# Fitting a Two-Helix Minibinder to a Mixed Surface on DedD

The target is the cell division protein DedD from Streptomycetaceae, and the binder is an 88-residue minibinder. Every structure here is a model, and every shift in binding was computed, not measured.

Target sequence: MFEGKKDRPCWDCYFLELAKVAALRGDCIRKKVGAVLVRPDHRAVITGYNGSEPGGPSCLEGECERCLSDVPAGTGYEGCVEYHAEHNALMWARPEDRIGATLFVTFEPCTDCRKLIRGVGVSSVVWLNHGSLIRRWSI

Starting binder sequence: HESKKEKKKKKKEKKEIKKEMREMQRVFDDVKRSKRRQFMQEYKELKKKGKDKYAEKAYKQYKEAMSKLKQMRKNNAKIYKKEIAALN

The chemical problem was a site of several characters. One target helix offered a greasy face, with W11, Y14, L18, V21 and L24. Around it lay positive charge at R8, R25 and R43, and negative charge at E61 and E63. A strand from V45 to Y49 exposed backbone, and a loop at P54 to P57 added proline and glycine. The binder met this surface with two helices rich in lysine and glutamate. In its starting model, V27, F28 and M72 covered the greasy face, E20 and E83 paired with R8, and S34 and Q38 hydrogen-bonded to the strand.

Each step below tested one change on the incumbent, the best design so far.

## Step 1: E64->V

E64, on the binder's second helix, lay against the target's L24. The change replaced its charged side chain with a smaller, greasy one. If E64->V was introduced, the predicted verdict for binding was no change, so the incumbent stayed. V64 only grazed L24, while the binder's K51 formed a salt bridge with E61. Valine's smaller size probably explains the thinner contact.

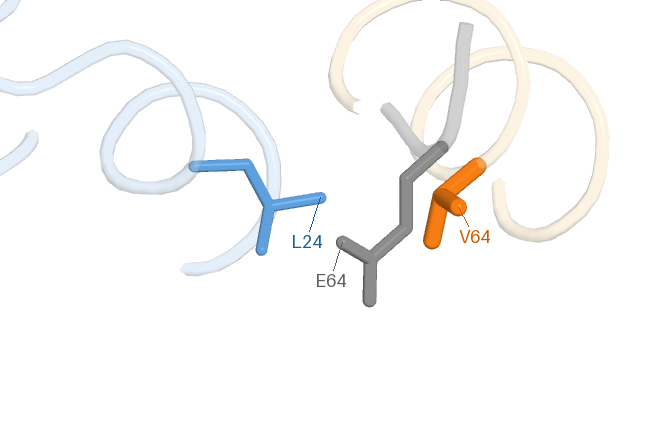
The E64->V change near the target's L24, with the old side chain in gray, the new one in orange and the target in blue. In every panel, a dashed line is a polar contact in that particular model; the discussion ignores those that don't recur across predictions.

## Step 2: E42->T

E42, on the first helix, made a salt bridge with the target's R25 and a hydrogen bond to Y49. Against the incumbent, the E42->T variant tied on predicted affinity and was not carried forward. T42 barely reached either partner, and Q61 lost its hydrogen bond to R25. K51, however, gained salt bridges with E61 and E63, which may have offset the loss of a charge that threonine cannot supply.

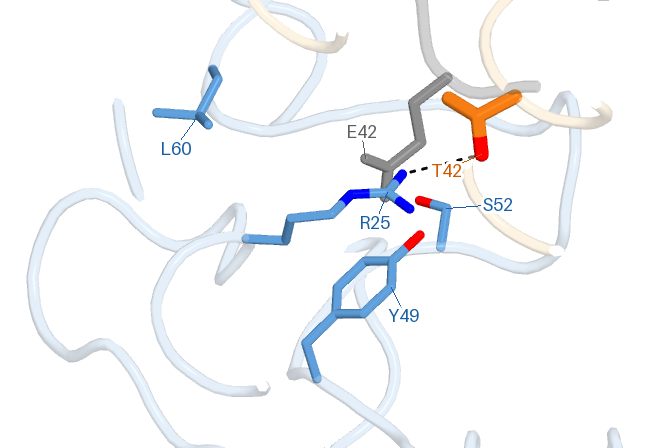
The E42->T change beside the target's R25 and Y49.

## Step 3: E64->D

This step returned to E64 and its contact with L24, now keeping the negative charge but shortening the side chain. The E64->D variant kept its affinity, by prediction, and the incumbent was unchanged. D64 had no lasting contact with the target, though K51 paired with E63. With valine and aspartate both level, the contact at L24 seemed to matter little.

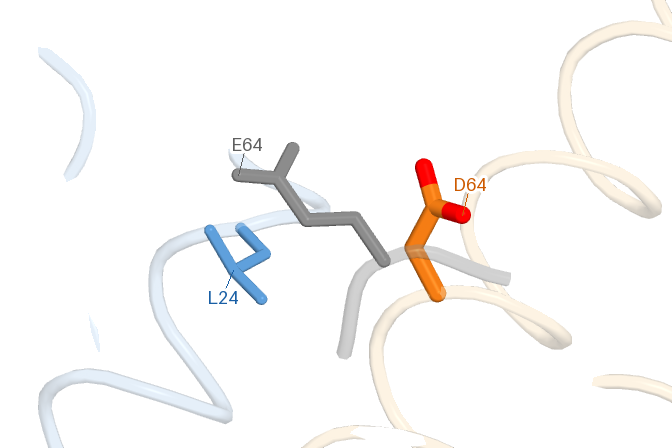
The E64->D change near the target's L24.

## Step 4: D30->N

D30, on the first helix, made only slight contact with R43, A44 and V45 of the target. The change removed its negative charge at nearly constant size. Modelled in complex with the target, the D30->N variant was seemingly a stronger binder, and it became the incumbent. N30 hydrogen-bonded to the backbone of R43 and rested against V45. The likely gain was a neutral, polar side chain with firmer contacts, even next to an arginine.

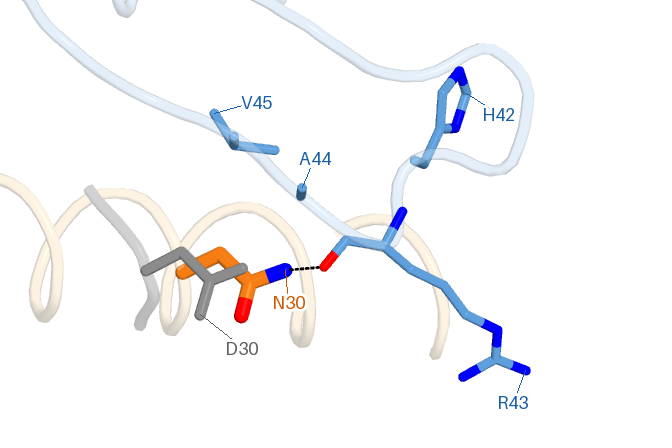
The D30->N change beside the target's R43, A44 and V45.

## Step 5: I79->R

I79, on the second helix, nestled against the target's D7 and R8. The change put a long, positively charged side chain there. The predicted affinity conferred by I79->R trailed that of the incumbent by a wide margin, and the change was dropped. R79 still touched D7 and R8 and also reached P9, but S34 lost its hydrogen bonds to T47 and R37 left W92. Positive charge beside R8 was a probable cause.

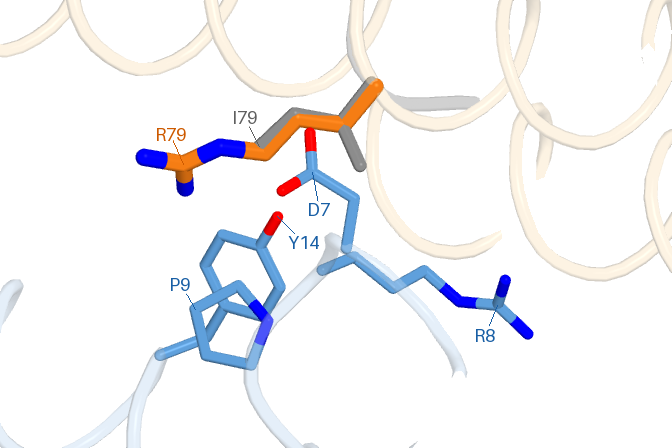
The I79->R change beside the target's D7, R8 and P9.

## Step 6: K68->L

K68, on the second helix, lay along the target's L24. The change swapped a long, charged side chain for a shorter, greasy one. Predicted binding to the target was examined for the K68->L variant, and the result was a large loss relative to the incumbent, which stayed. L68 only brushed V21 and L24, and the binder's L46 came away from G55. Leucine's shorter reach may have contributed, but these contacts do not fully explain so large a drop.

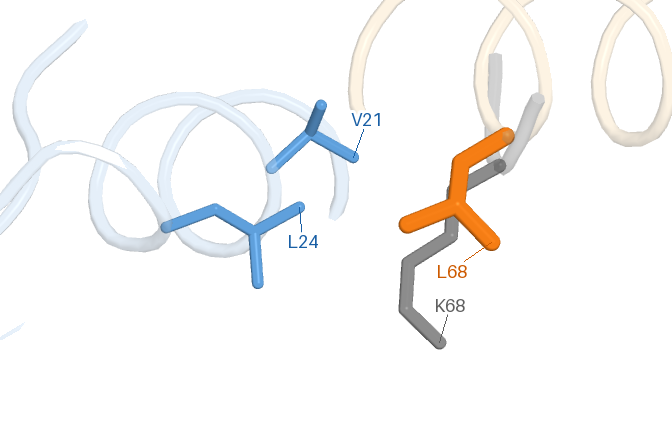
The K68->L change near the target's V21 and L24.

## Step 7: Y54->R

Y54, on the second helix, stacked against the target's E61. The change replaced a neutral aromatic ring with a positive charge. If Y54->R was introduced, the predicted verdict for binding was improvement, and the change was carried forward beside N30. R54 formed a salt bridge with E63, hydrogen-bonded to the backbone of G56, and touched S58 and E61. Opposite charge facing two glutamates is the likeliest reason.

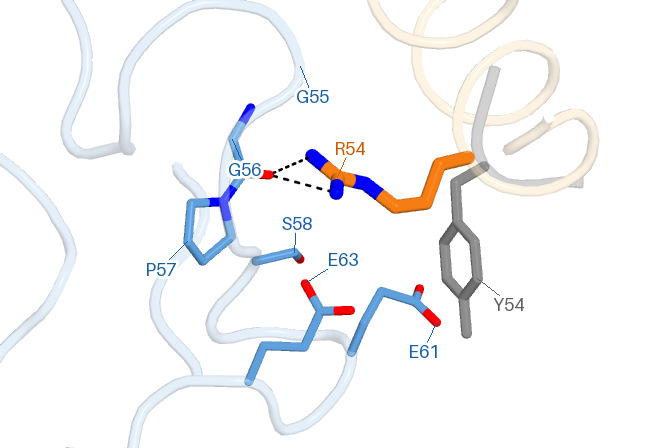
The Y54->R change among the target's G56, S58, E61 and E63.

## Step 8: Q61->F

Q61, on the second helix, lay against the target's R25. The change traded a polar side chain for a bulkier aromatic one. Against the incumbent, the Q61->F variant lost heavily on predicted affinity and was rejected. F61 still covered R25, but S34 lost its hydrogen bond to T47 and R54 moved off S58. The direct contact survived, so the contacts leave the size of the loss largely unexplained.

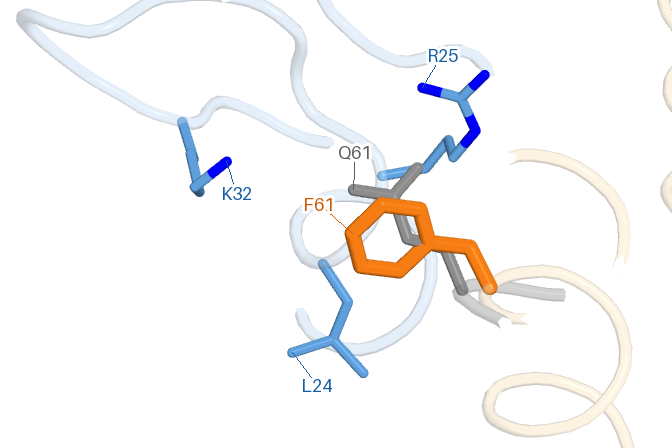
The Q61->F change beside the target's L24 and R25.

## Step 9: K57->R

K57, on the second helix, hardly met the target's L60. The change kept the positive charge and altered the group carrying it. The K57->R variant kept its affinity, by prediction, and the incumbent stood. R57 made a salt bridge with E61, while the binder's N76 lost its contacts with Y14. The new charge pair may have been balanced by that loss.

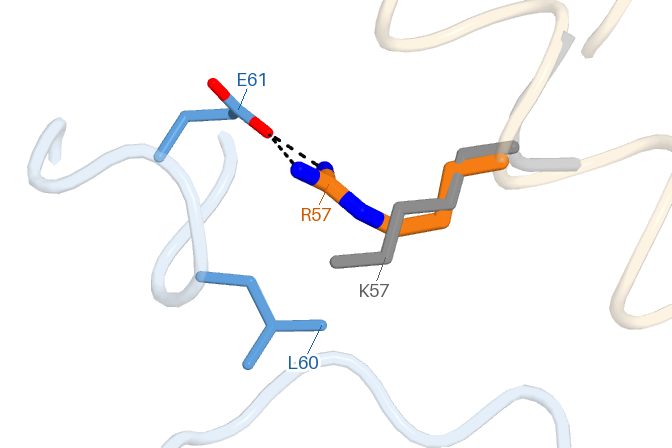
The K57->R change near the target's L60 and E61.

## Step 10: K51->S

K51, in the loop between the binder's helices, lightly touched the target's G55 and E63. The change removed both its length and its charge. Modelled in complex with the target, the K51->S variant was seemingly a weaker binder, and the incumbent stayed. S51 held no stable contact, and R54 lost its contact with S58. Losing a positive charge near E63 is a plausible reason.

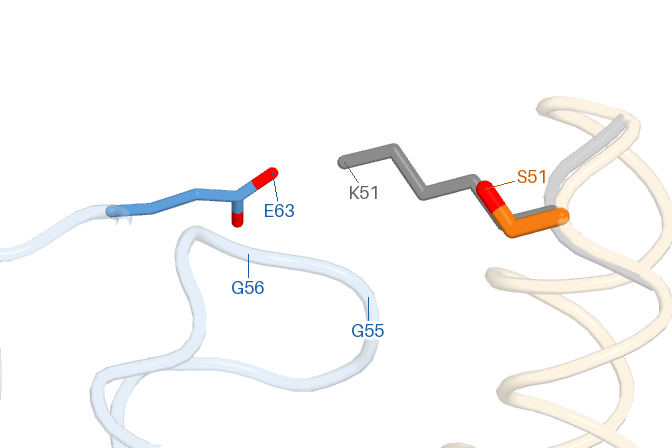
The K51->S change near the target's G55 and E63.

## Step 11: I79->V

The next change came back to I79, still against D7 and R8, and trimmed it while keeping it greasy. The predicted affinity conferred by I79->V equalled that of the incumbent, which was retained. V79 kept both contacts. Elsewhere, M24 and V27 gained contacts with Y14, while R54, E64 and N76 each lost one. Unlike arginine, valine added no charge beside R8, which probably made it tolerable.

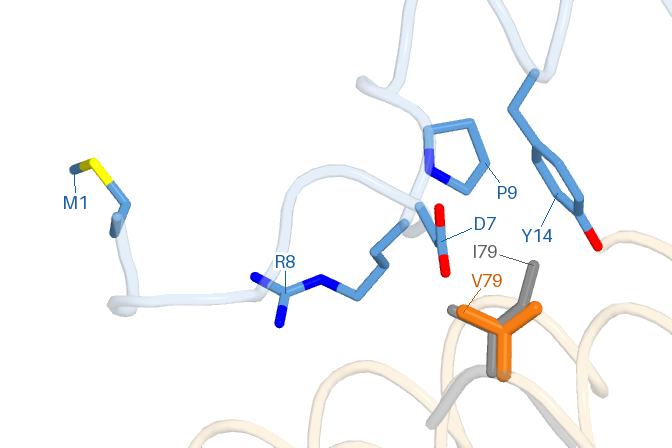
The I79->V change beside the target's D7 and R8.

## Step 12: I17->V

I17, near the start of the first helix, just touched the target's R8. The change made a greasy side chain slightly smaller. Predicted binding to the target was examined for the I17->V variant, and the result was parity with the incumbent, which stayed. V17 touched R8 just as lightly, and E64 lost its contact with L24. So small a cut at a marginal contact probably had little to disturb.

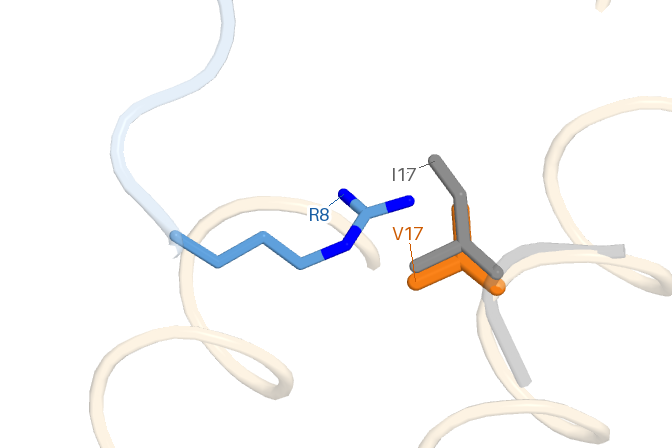
The I17->V change near the target's R8.

## Step 13: L69->V

L69, on the second helix, sat against the target's V21. This change, too, kept the greasy character and reduced the size. If L69->V was introduced, the predicted verdict for binding was no change, and the incumbent remained. V69 touched L18 and V21 only lightly. The smaller side chain likely accounts for the looser fit, which carried no visible cost.

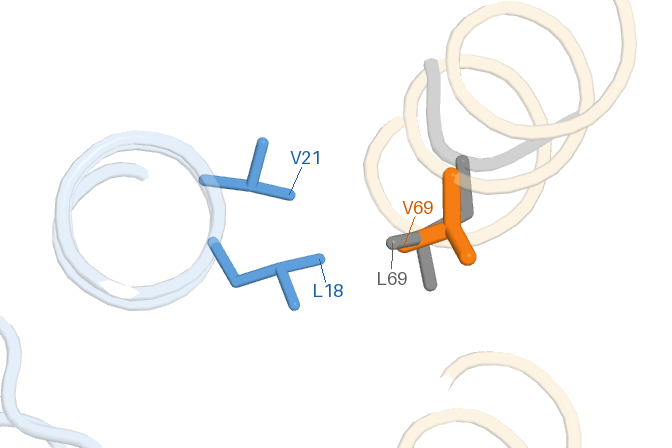
The L69->V change near the target's L18 and V21.

## Step 14: E20->N

E20, on the first helix, held a salt bridge with the target's R8. The change kept a polar side chain but removed its charge. Against the incumbent, the E20->N variant lost on predicted affinity, and by a large margin, so E20 stayed. N20 turned to F2, as did Y80, while I79 lost its contact with D7 and E83 a hydrogen bond to the backbone there. Neutral asparagine could not replace the salt bridge, a likely part of the loss.

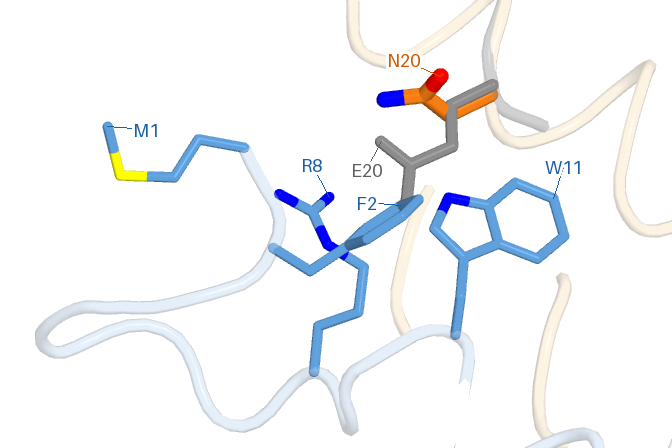
The E20->N change beside the target's F2 and R8.

## Step 15: Y80->G

Y80, on the second helix, covered part of the target's R8. The change removed the whole side chain. The Y80->G variant kept its affinity, by prediction, and was not adopted. G80 had no lasting contact, though E20 gained a hydrogen bond to W11. The aromatic contact with R8 therefore appeared dispensable.

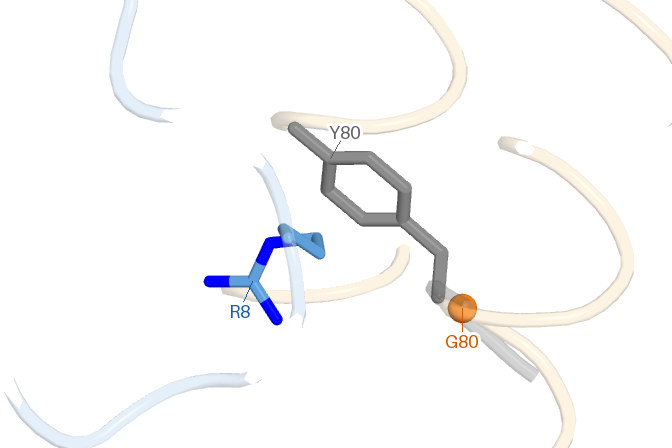
The Y80->G change beside the target's R8.

## Step 16: K35->L

K35, on the first helix, lay against the target's V21 and T47. The change replaced its charge with a greasy side chain. Modelled in complex with the target, the K35->L variant was seemingly a stronger binder, and it became the incumbent, joining N30 and R54. L35 settled against A22 and T47, and V27 and Q38 gained contacts, although K49 and N76 lost some. A greasy side chain probably suited this largely uncharged pocket better.

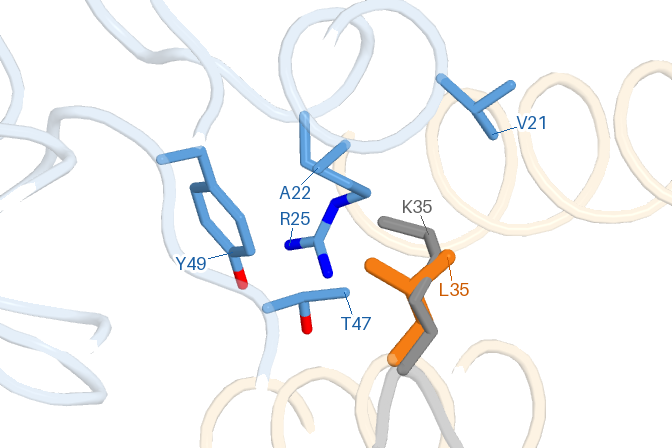
The K35->L change among the target's V21, A22 and T47.

## Step 17: K82->Q

K82, near the end of the second helix, skimmed the target's D7. The change removed its charge but kept it polar. The predicted affinity conferred by K82->Q equalled that of the incumbent, which stayed. Q82 had no firm contact. So slight a touch probably left little to lose.

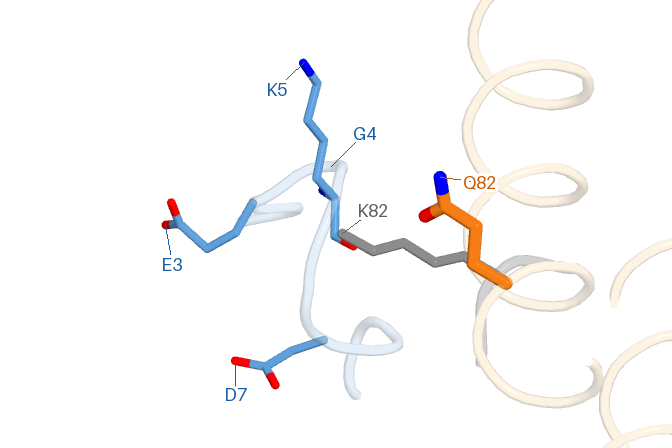
The K82->Q change near the target's D7.

## The final design

The best design overall carried D30->N, Y54->R and K35->L, and its predicted binding was far better than the starting binder's.

Final binder sequence: HESKKEKKKKKKEKKEIKKEMREMQRVFDNVKRSLRRQFMQEYKELKKKGKDKRAEKAYKQYKEAMSKLKQMRKNNAKIYKKEIAALN

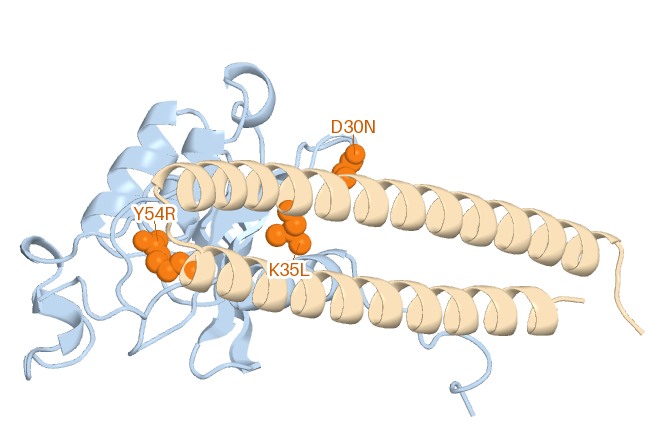
The whole final complex, with the target in pale blue, the binder in pale orange and the changed side chains N30, R54 and L35 as orange spheres.

## What this target wants from a binder

The predictions favor matching each part of the surface in kind. Near the target's R8, they favor negative charge at position 20 and a greasy side chain at 79, where isoleucine and valine ranked level and arginine fared far worse. Facing E61 and E63, they favor positive charge: arginine at 54, and lysine over serine at 51.

Along the first helix, they favor leucine at 35, against A22 and T47, and neutral asparagine at 30, by R43 and V45. In the final model, V27, F28 and M72 cover the greasy helix, while S34 and Q38 hold the strand; none of these five was tested by a change.

The predictions advise against leucine at 68 and phenylalanine at 61, though the contacts only partly show why. Positions 17, 42, 57, 64, 69, 80 and 82 tolerated the changes tried, so they look like poor places to seek large gains, at least with those side chains. Whether any of these designs truly binds remains for experiment to decide.